The target is the SecDF P1 head subdomain-containing protein of Burkholderia ubonensis.

Target sequence: MSLRWAALFCACGLSTTVFAEPALFQLNSSCDFSDISLRIYKDGPYNSVTQEIPVSLYVTLTPDAQARMTEVTSRNLKKEIALVIDGKQIRVITVQEVIHNSNLQIPLNHRDVYDLLPKLLVKKEVGACSSR

Starting minibinder sequence: MDEAIEELLDYIFSYAESAEDNEDDVYFQISYNDDGYLIIQYAGDDDDDDVEYIYLKVNDDGSIDIYYSDEYSDDFEEL

The predicted pose of the binder on its target:
């Protein structure tokens, strides 16, 4: 209701208007993915700063999740969206074009792997994911 | 259950770092199907005979059993 409560008062401290927080794109791993694969491999894009071995999460979106991805990216062309998986913000990406592909490769840092893998391994009831 | 997963991940990342020192190509794949089982494979490189299969079974109470095999087994797929 009151998005203006503390955000309005942010003007006193930060002067950074939250000029439109990136739209959130939320995925629930127990109902939005029909296939999940985590790959840890030497030939992937590695983070030269951390020198972590590359990790990528490969997912296939369900048709409903893919439709939501297409809608969110079509509404936010050239804007940022925040990708959230199981309540954890994984990254903020700039939408270069509408994403119609249901197969996604999502680079993860090692901390994201530790946080997500336990949730990825637990199959949840679909009803909790669907807003119906 | 998180503790077992963390130990598995610690093992995997430590193994990958050790293989890098030996100039071996290493990858590790964790896959999940609709039945909730994961099949984990890793090898020194894509064509190497050193493929190991790590099977994860998620129990009804949320605990995870970890099994190691040097051969793929479909015993877990029918459970």
């Amino acid at each position: 209701m009151s998005l203006r409560w503390a955000a309005l008062f942010c003007a006193c401290g930060l002067s950074t208007t939250v000029f439109a927080e990136p739209a959130l794109f939320q995925l629930n791993s127990s109902c939005d993915f029909s296939d999940i694969s985590l790959r840890i491999y030497k030939d992937g894009p590695y983070n030269s700063v951390t020198q972590e071995i590359p990790v990528s999460l490969y997912v296939t979106l369900t048709p409903d999740a893919q439709a939501r991805m297409t809608e969110v990216t079509s509404r936010n062309l050239k804007k940022e969206i925040a990708l959230v998986i199981d309540g954890k913000q994984i990254r903020v990406i700039t939408v270069q074009e509408v994403i119609h592909n249901s197969n996604l490769q999502i680079p993860l840092n090692h901390r994201d792997v530790y946080d997500l893998l336990p949730k990825l391994l637990v199959k949840k009831e679909v009803g909790a994911c669907s807003s119906r | 259950m998180d503790e077992a997963i963390e130990e598995l991940l610690d093992y995997i990342f430590s193994y990958a770092e050790s293989a890098e020192d030996n100039e071996d190509d290493v990858y590790f794949q964790i896959s999940y199907n609709d039945d909730g089982y994961l099949i984990i494979q890793y090898a020194g490189d894509d064509d190497d005979d050193d493929v190991e299969y790590i099977y994860l079974k998620v129990n009804d109470d949320g605990s995870i059993d970890i099994y190691y095999s040097d051969e793929y087994s479909d015993d877990f797929e029918e459970l």

All structures and binding effects described here are computed predictions, not measurements.

## Design 1: L9A

The substitution L9A brings no departure from the predicted affinity of the starting binder. It shortens a side chain in the binder's first helix, but neither sequence can be placed reliably on the target, so there are no contacts to compare. The starting binder remains the parent.

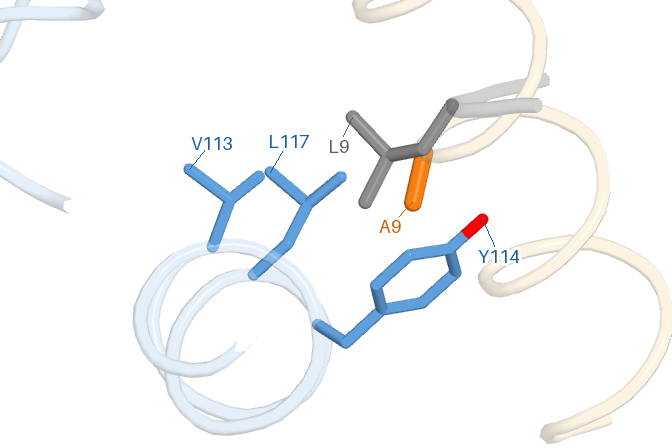
L9A beside target V113, Y114 and L117, with the old side chain in gray, the new one in orange and target residues in blue. The close-ups each come from a single predicted structure, whose polar contacts are dashed; some don't hold up in repeat predictions, and the text doesn't count them.

## Design 2: D2Y

Variant D2Y, modelled against the target, shows essentially no change in affinity. The tyrosine, in the binder's N-terminal loop, rests against target P118, whereas the aspartate had no dependable placement. Ring-against-ring contact is chemically reasonable here, but the substitution is not retained.

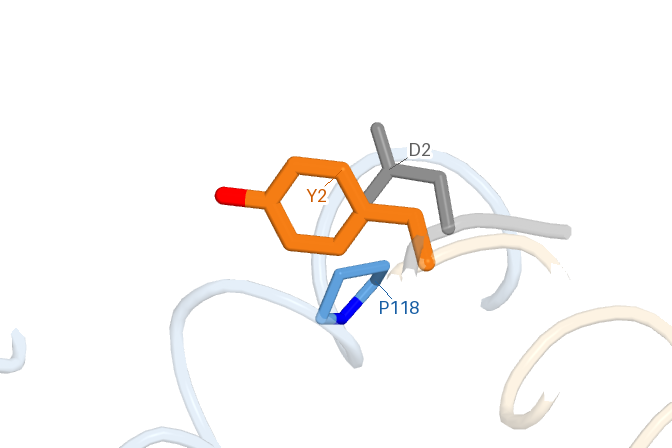
D2Y with target P118.

## Design 3: I5M, D24E, I64W

The mutant carrying I5M, D24E and I64W is predicted to be affinity-enhancing. Unlike its parent, it has a defined binding mode. Binder M5, in the first helix, meets target P118 and L121, and W64, in the fourth strand, also lies against L121. Loop residue E24 only grazes target K42. Burial of the nonpolar patch on the target helix plausibly helps, although the individual effects cannot be separated. This design becomes the parent.

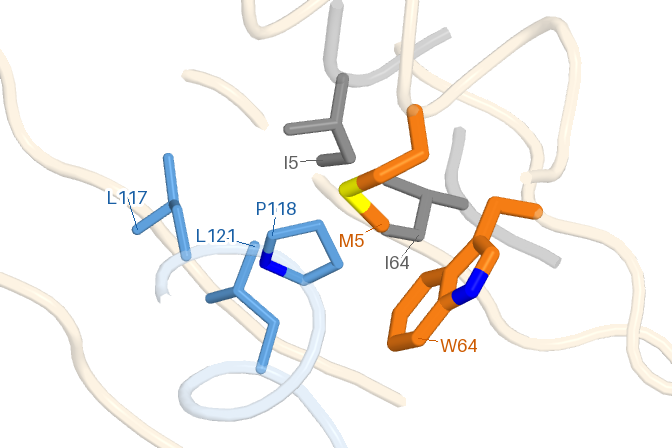
I5M and I64W with target L117, P118 and L121.

## Design 4: L9R, F28V, D35Q

With L9R, F28V and D35Q, predicted affinity declines from that of the parent. Binder L9 lay against target Y114 and L117; arginine exchanges L117 for P118 and hydrogen-bonds to the Y114 backbone. In the binder's first strand, V28 keeps its backbone pairing with target L38 but loses the phenylalanine's contact with target I40. Binder Q35 gives up a marginal contact with target K123. Lost nonpolar packing may outweigh the new interactions, which include a hydrogen bond from binder E6 to Y114.

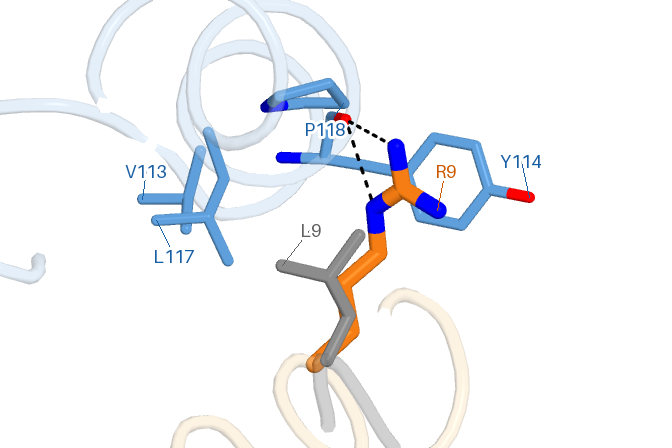
L9R with target V113, Y114, L117 and P118.

## Design 5: E23D

Variant E23D shows a loss in computed affinity. In the parent, this binder loop glutamate lies against target K42 and forms a salt bridge with it; with aspartate, the binding mode becomes uncertain. Because the charge is preserved, the shorter reach of the side chain is a likely cause.

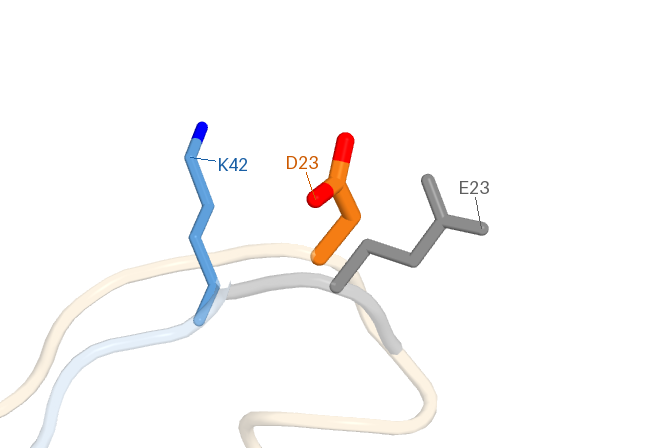
E23D with target K42.

## Design 6: Y27V

Y27V is classed as affinity-reducing in the prediction. Binder Y27, in the first strand, both touches and hydrogen-bonds to target R39. Valine touches R39 and Y41 but offers no polar group. The binder also shifts, and its Q29 and I30 lose their hydrogen bonds to the backbone of target I36. A polar partner for R39 may therefore help hold the strand in position.

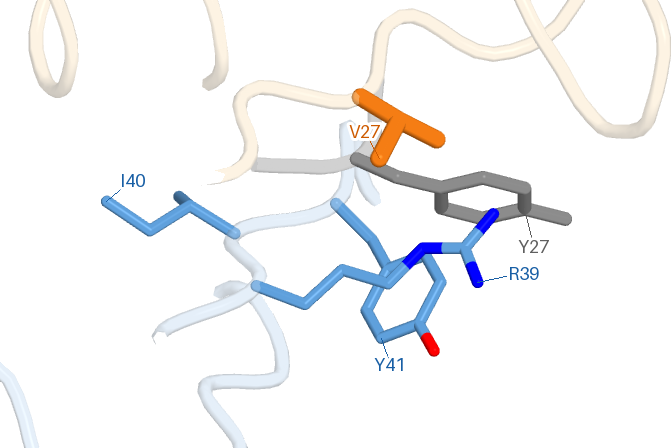
Y27V with target R39, I40 and Y41, the old binder superposed on the new pose.

## Design 7: D10A, F28Y, D34W

Combining D10A, F28Y and D34W brings a decline in predicted affinity, and the binder no longer docks convincingly. In the parent, helical D10 and loop residue D34 only brush target Y114 and K123, respectively. Binder F28 is more involved, pairing with the backbone of target L38 and contacting target I40. A hydroxyl may be unwelcome in that nonpolar setting, but the other substitutions could also be responsible.

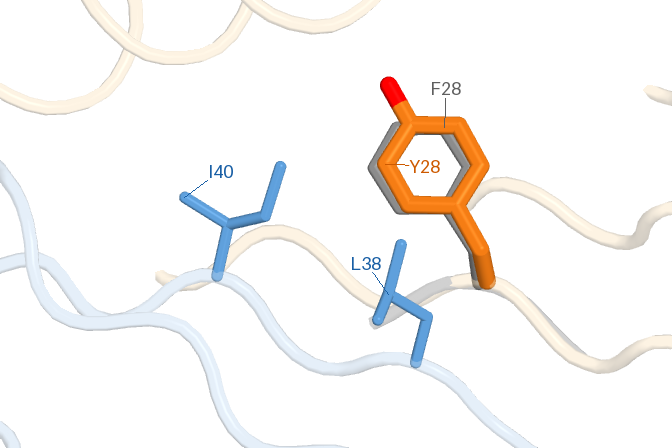
F28Y with target L38 and I40.

## Design 8: F13Y, F28Y, D45G

The variant with F13Y, F28Y and D45G shows a large loss in modelled affinity and has no reliable placement. In the parent, binder F13 extends from the first helix to target H110, V113 and Y114, F28 meets target I40, and loop residue D45 makes no lasting contact. Burying hydroxyls without partners could be costly at both aromatic positions, though neither is tested alone.

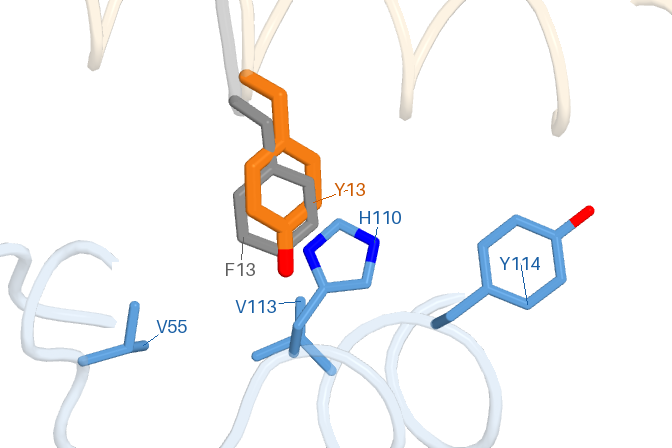
F13Y with target V55, H110, V113 and Y114.

## Design 9: Y32V

The Y32V mutant is predicted to be affinity-reducing. Binder Y32, in the first strand, makes only glancing contact with target I36 and L120, yet valine leaves the binding mode unresolved. Such light contacts do not readily explain the loss. The parent is still design 3.

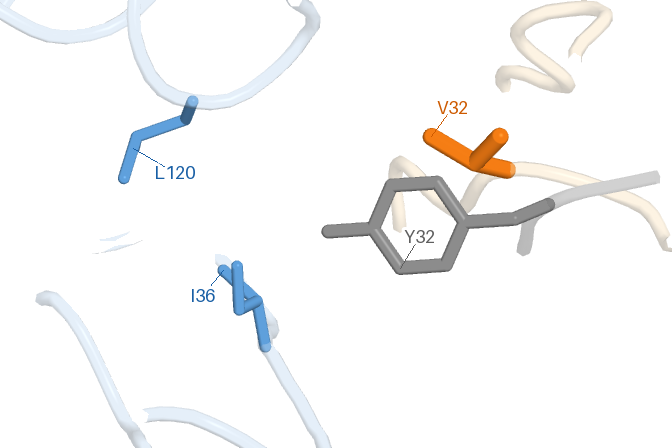
Y32V with target I36 and L120, the variant superposed on the earlier design's pose.

## Design 10: L9I, E20P, Q29Y

Together, L9I, E20P and Q29Y improve on the parent's predicted affinity. Binder I9 preserves the leucine's contacts with target Y114 and L117. Loop residue E20 only skimmed target K42 and I53, whereas P20 makes a backbone hydrogen bond to K42, and neighbouring A19 now touches that lysine. Binder Y29 lies against target S37, replacing the glutamine's hydrogen bonds to target D35 and the I36 backbone. Proline may steady the loop, but the gain belongs to the set, which is carried forward as the new parent.

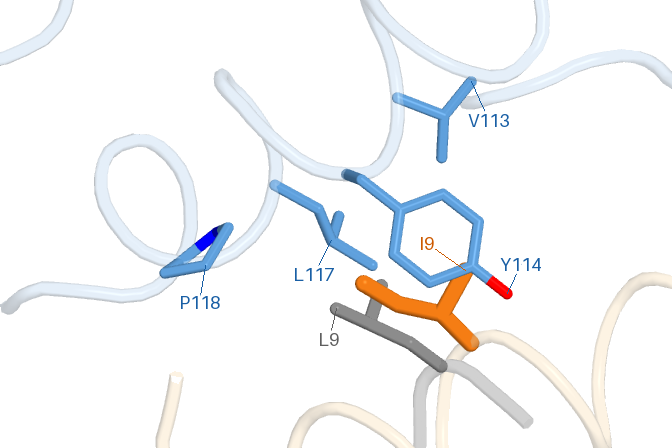
L9I with target V113, Y114, L117 and P118.

## Design 11: M5W

Variant M5W, modelled against the target, shows a large loss in affinity. Tryptophan touches target P118 and L121 just as methionine does, but the surroundings rearrange. Binder M1 leaves target Y114, binder I30 leaves target I36, and the hydrogen bond from binder Y32 moves from the target's L120 backbone to that of L121. The rigid indole seems too bulky for a site that accommodates flexible methionine.

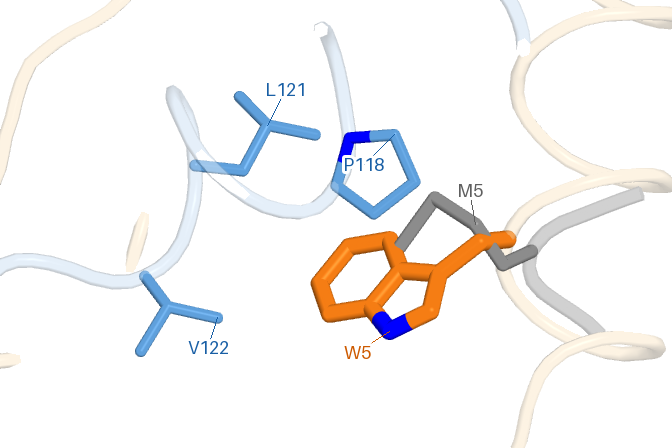
M5W with target P118, L121 and V122.

## Design 12: L38F

The L38F mutant is classed as affinity-neutral in the prediction. Binder L38, in the second strand, has no persistent target contact, while phenylalanine reaches target L121, V122 and K123. However, binder I30 loses contact with L121, and Y32 loses its hydrogen bond to the target L120 backbone. These changes may cancel, and the parent is kept.

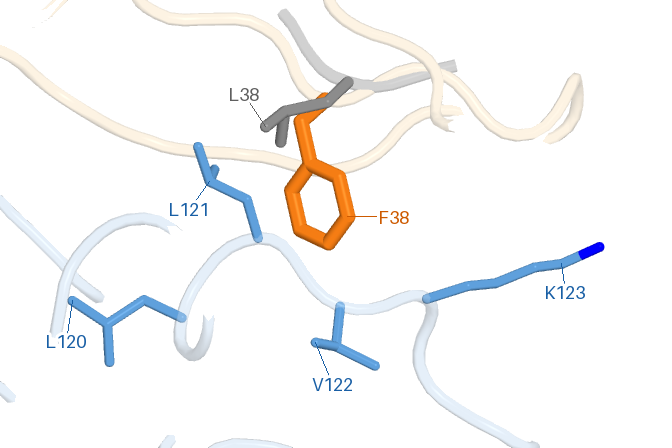
L38F with target L120, L121, V122 and K123.

## Design 13: E6D, I9F, D25V

With E6D, I9F and D25V, predicted affinity falls far below the parent's. Binder D6 turns a faint contact with target Y114 into a hydrogen bond, while D10 loses its own bond to that tyrosine. Binder F9 trades target L117 for V113. In the binder loop, V25 still touches target R39 and Y41 but cannot reproduce the aspartate's salt bridge to R39 or hydrogen bond to the K42 backbone. Binder Y27 also loses its bond to R39. Disruption of this polar network is a plausible, though not isolated, cause.

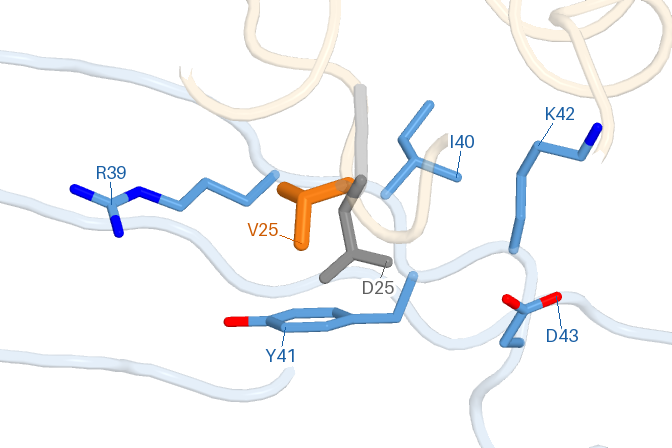
D25V with target R39, I40, Y41, K42 and D43.

## Design 14: L38S

Variant L38S shows a large gain in computed affinity. Where leucine made no lasting contact, the binder's serine touches target L121 and hydrogen-bonds to its backbone. Binder I9, Y32 and L56 gain contacts with target P118, I36 and L121, respectively. A small hydroxyl-bearing residue appears to satisfy the backbone at the end of the target helix while letting its neighbours settle closer, a combination that neither leucine nor phenylalanine offers. This design becomes the parent.

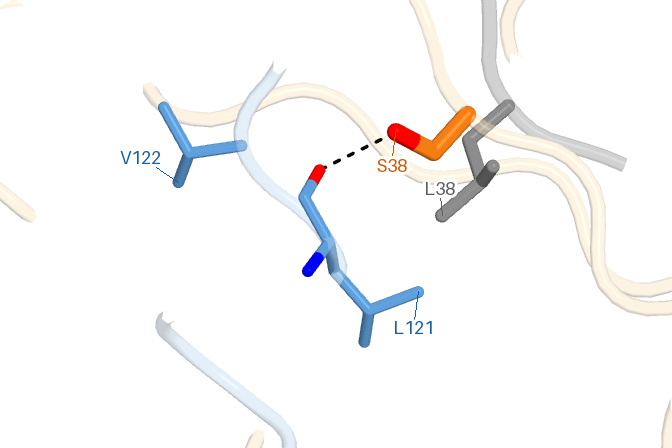
L38S with target L121 and V122.

## Design 15: Y27D, D48K, D74P

The mutant bearing Y27D, D48K and D74P is predicted to be affinity-neutral. Binder loop positions 48 and 74 do not engage the target before or after substitution. D27 replaces the tyrosine's hydrogen bond to target R39 with a salt bridge, but binder D25 loses its own bridge to R39 and its bond to the target K42 backbone. The interaction appears to be relocated rather than added, and the parent stands.

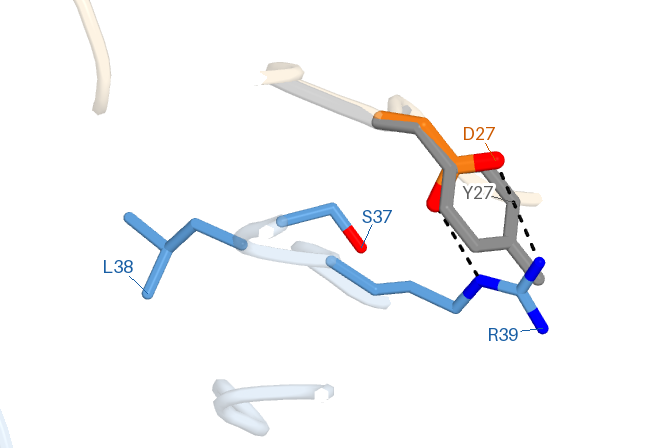
Y27D with target S37, L38 and R39.

## Design 16: M1I, V26L, F28M

The combination of M1I, V26L and F28M brings a decline in predicted affinity. Binder I1 keeps the contact with target Y114. Binder L26 and M28 preserve backbone pairing with target I40 and L38, respectively, but side-chain contact with I40 passes from position 28 to 26. Binder I9 and Y32 also disengage from target P118 and I36. Strand pairing alone seems insufficient to maintain the fit.

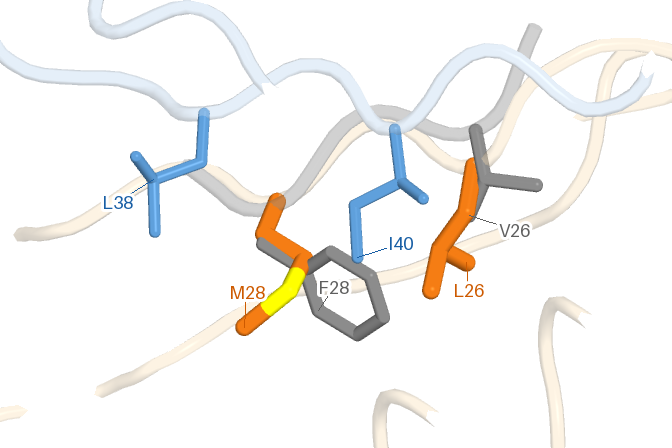
F28M and V26L with target L38 and I40.

## Design 17: Y27D

Modelled on its own, Y27D gives essentially no change in affinity. The binder's aspartate touches target R39 and forms a salt bridge in place of the tyrosine's hydrogen bond. Binder D25 again loses its bridge to R39, and D21 loses one to target K42. Aspartate and tyrosine thus appear comparable, perhaps because each offers R39 the polar partner that valine lacks.

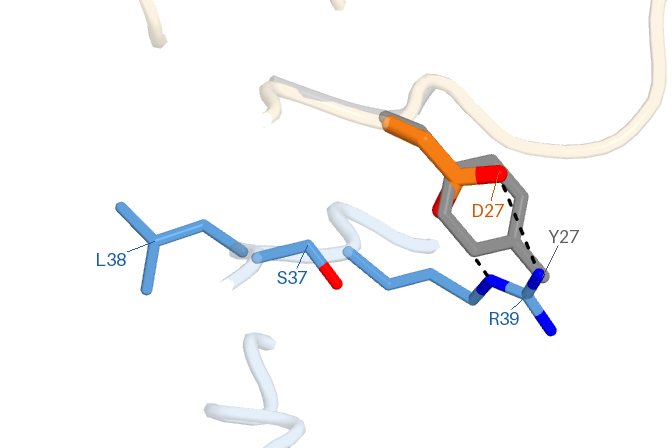
Y27D with target S37, L38 and R39.

## Design 18: I9V, Y27F, Y32D

The mutant with I9V, Y27F and Y32D is predicted to be strongly affinity-reducing. Binder V9 retains target Y114 and L117 but exchanges P118 for V113. F27 touches target R39 without a hydrogen bond. Binder D32 forfeits the tyrosine's contacts with target I36, L121 and K123 and its bond to the L120 backbone. Position 32 loses the most, although the outcome cannot be assigned to it alone.

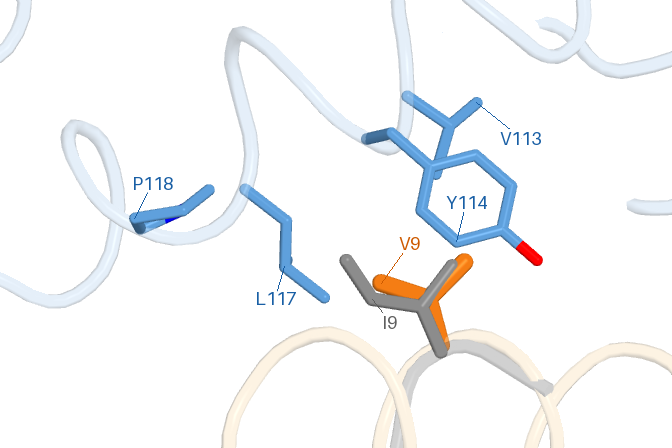
I9V with target V113, Y114, L117 and P118.

## The resulting interface

Design 14 is the best overall, with a confidently modelled interface and far higher predicted affinity than the starting binder. It carries I5M, L9I, E20P, D24E, Q29Y, L38S and I64W.

Final sequence: MDEAMEELIDYIFSYAESAPDNEEDVYFYISYNDDGYSIIQYAGDDDDDDVEYIYLKVNDDGSWDIYYSDEYSDDFEEL

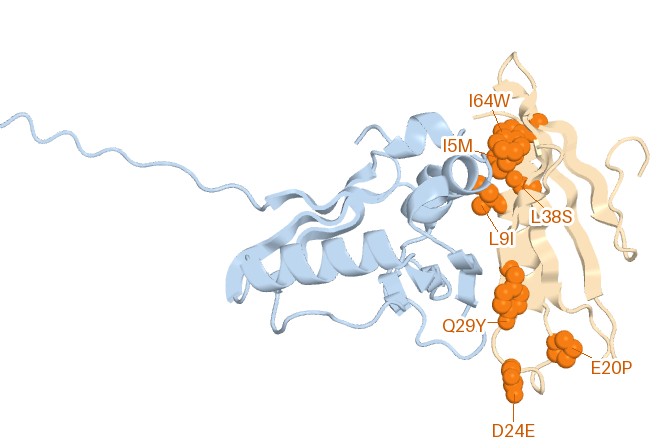
The final complex, with the target in pale blue, the binder in pale orange and side chains that differ from the start as orange spheres.

The predictions favor a binder that pairs its first strand, through V26, F28 and I30, with target I40, L38 and I36, while covering the adjacent target helix with well-fitting nonpolar residues. Binder M5, I9 and W64 cover the surface formed by target Y114, L117, P118 and L121, and F13 spans the helix and target I40. Position 5 prefers methionine to tryptophan. Phenylalanine is the safer choice at 13 and 28, although its replacements were examined only in combination.

Around this core, the predictions favor precisely placed polar groups. The clearest is serine at binder position 38, bonded to the target L121 backbone. Tyrosine at 32 reaches the target L120 backbone, tyrosine or aspartate at 27 serves target R39, and the acidic loop containing D21 and D25 complements target K42 and R39. They argue against shortening binder E23, removing the ring at 32, placing purely nonpolar residues at 25 or 27, and adding bulk near target L121 where it displaces existing contacts.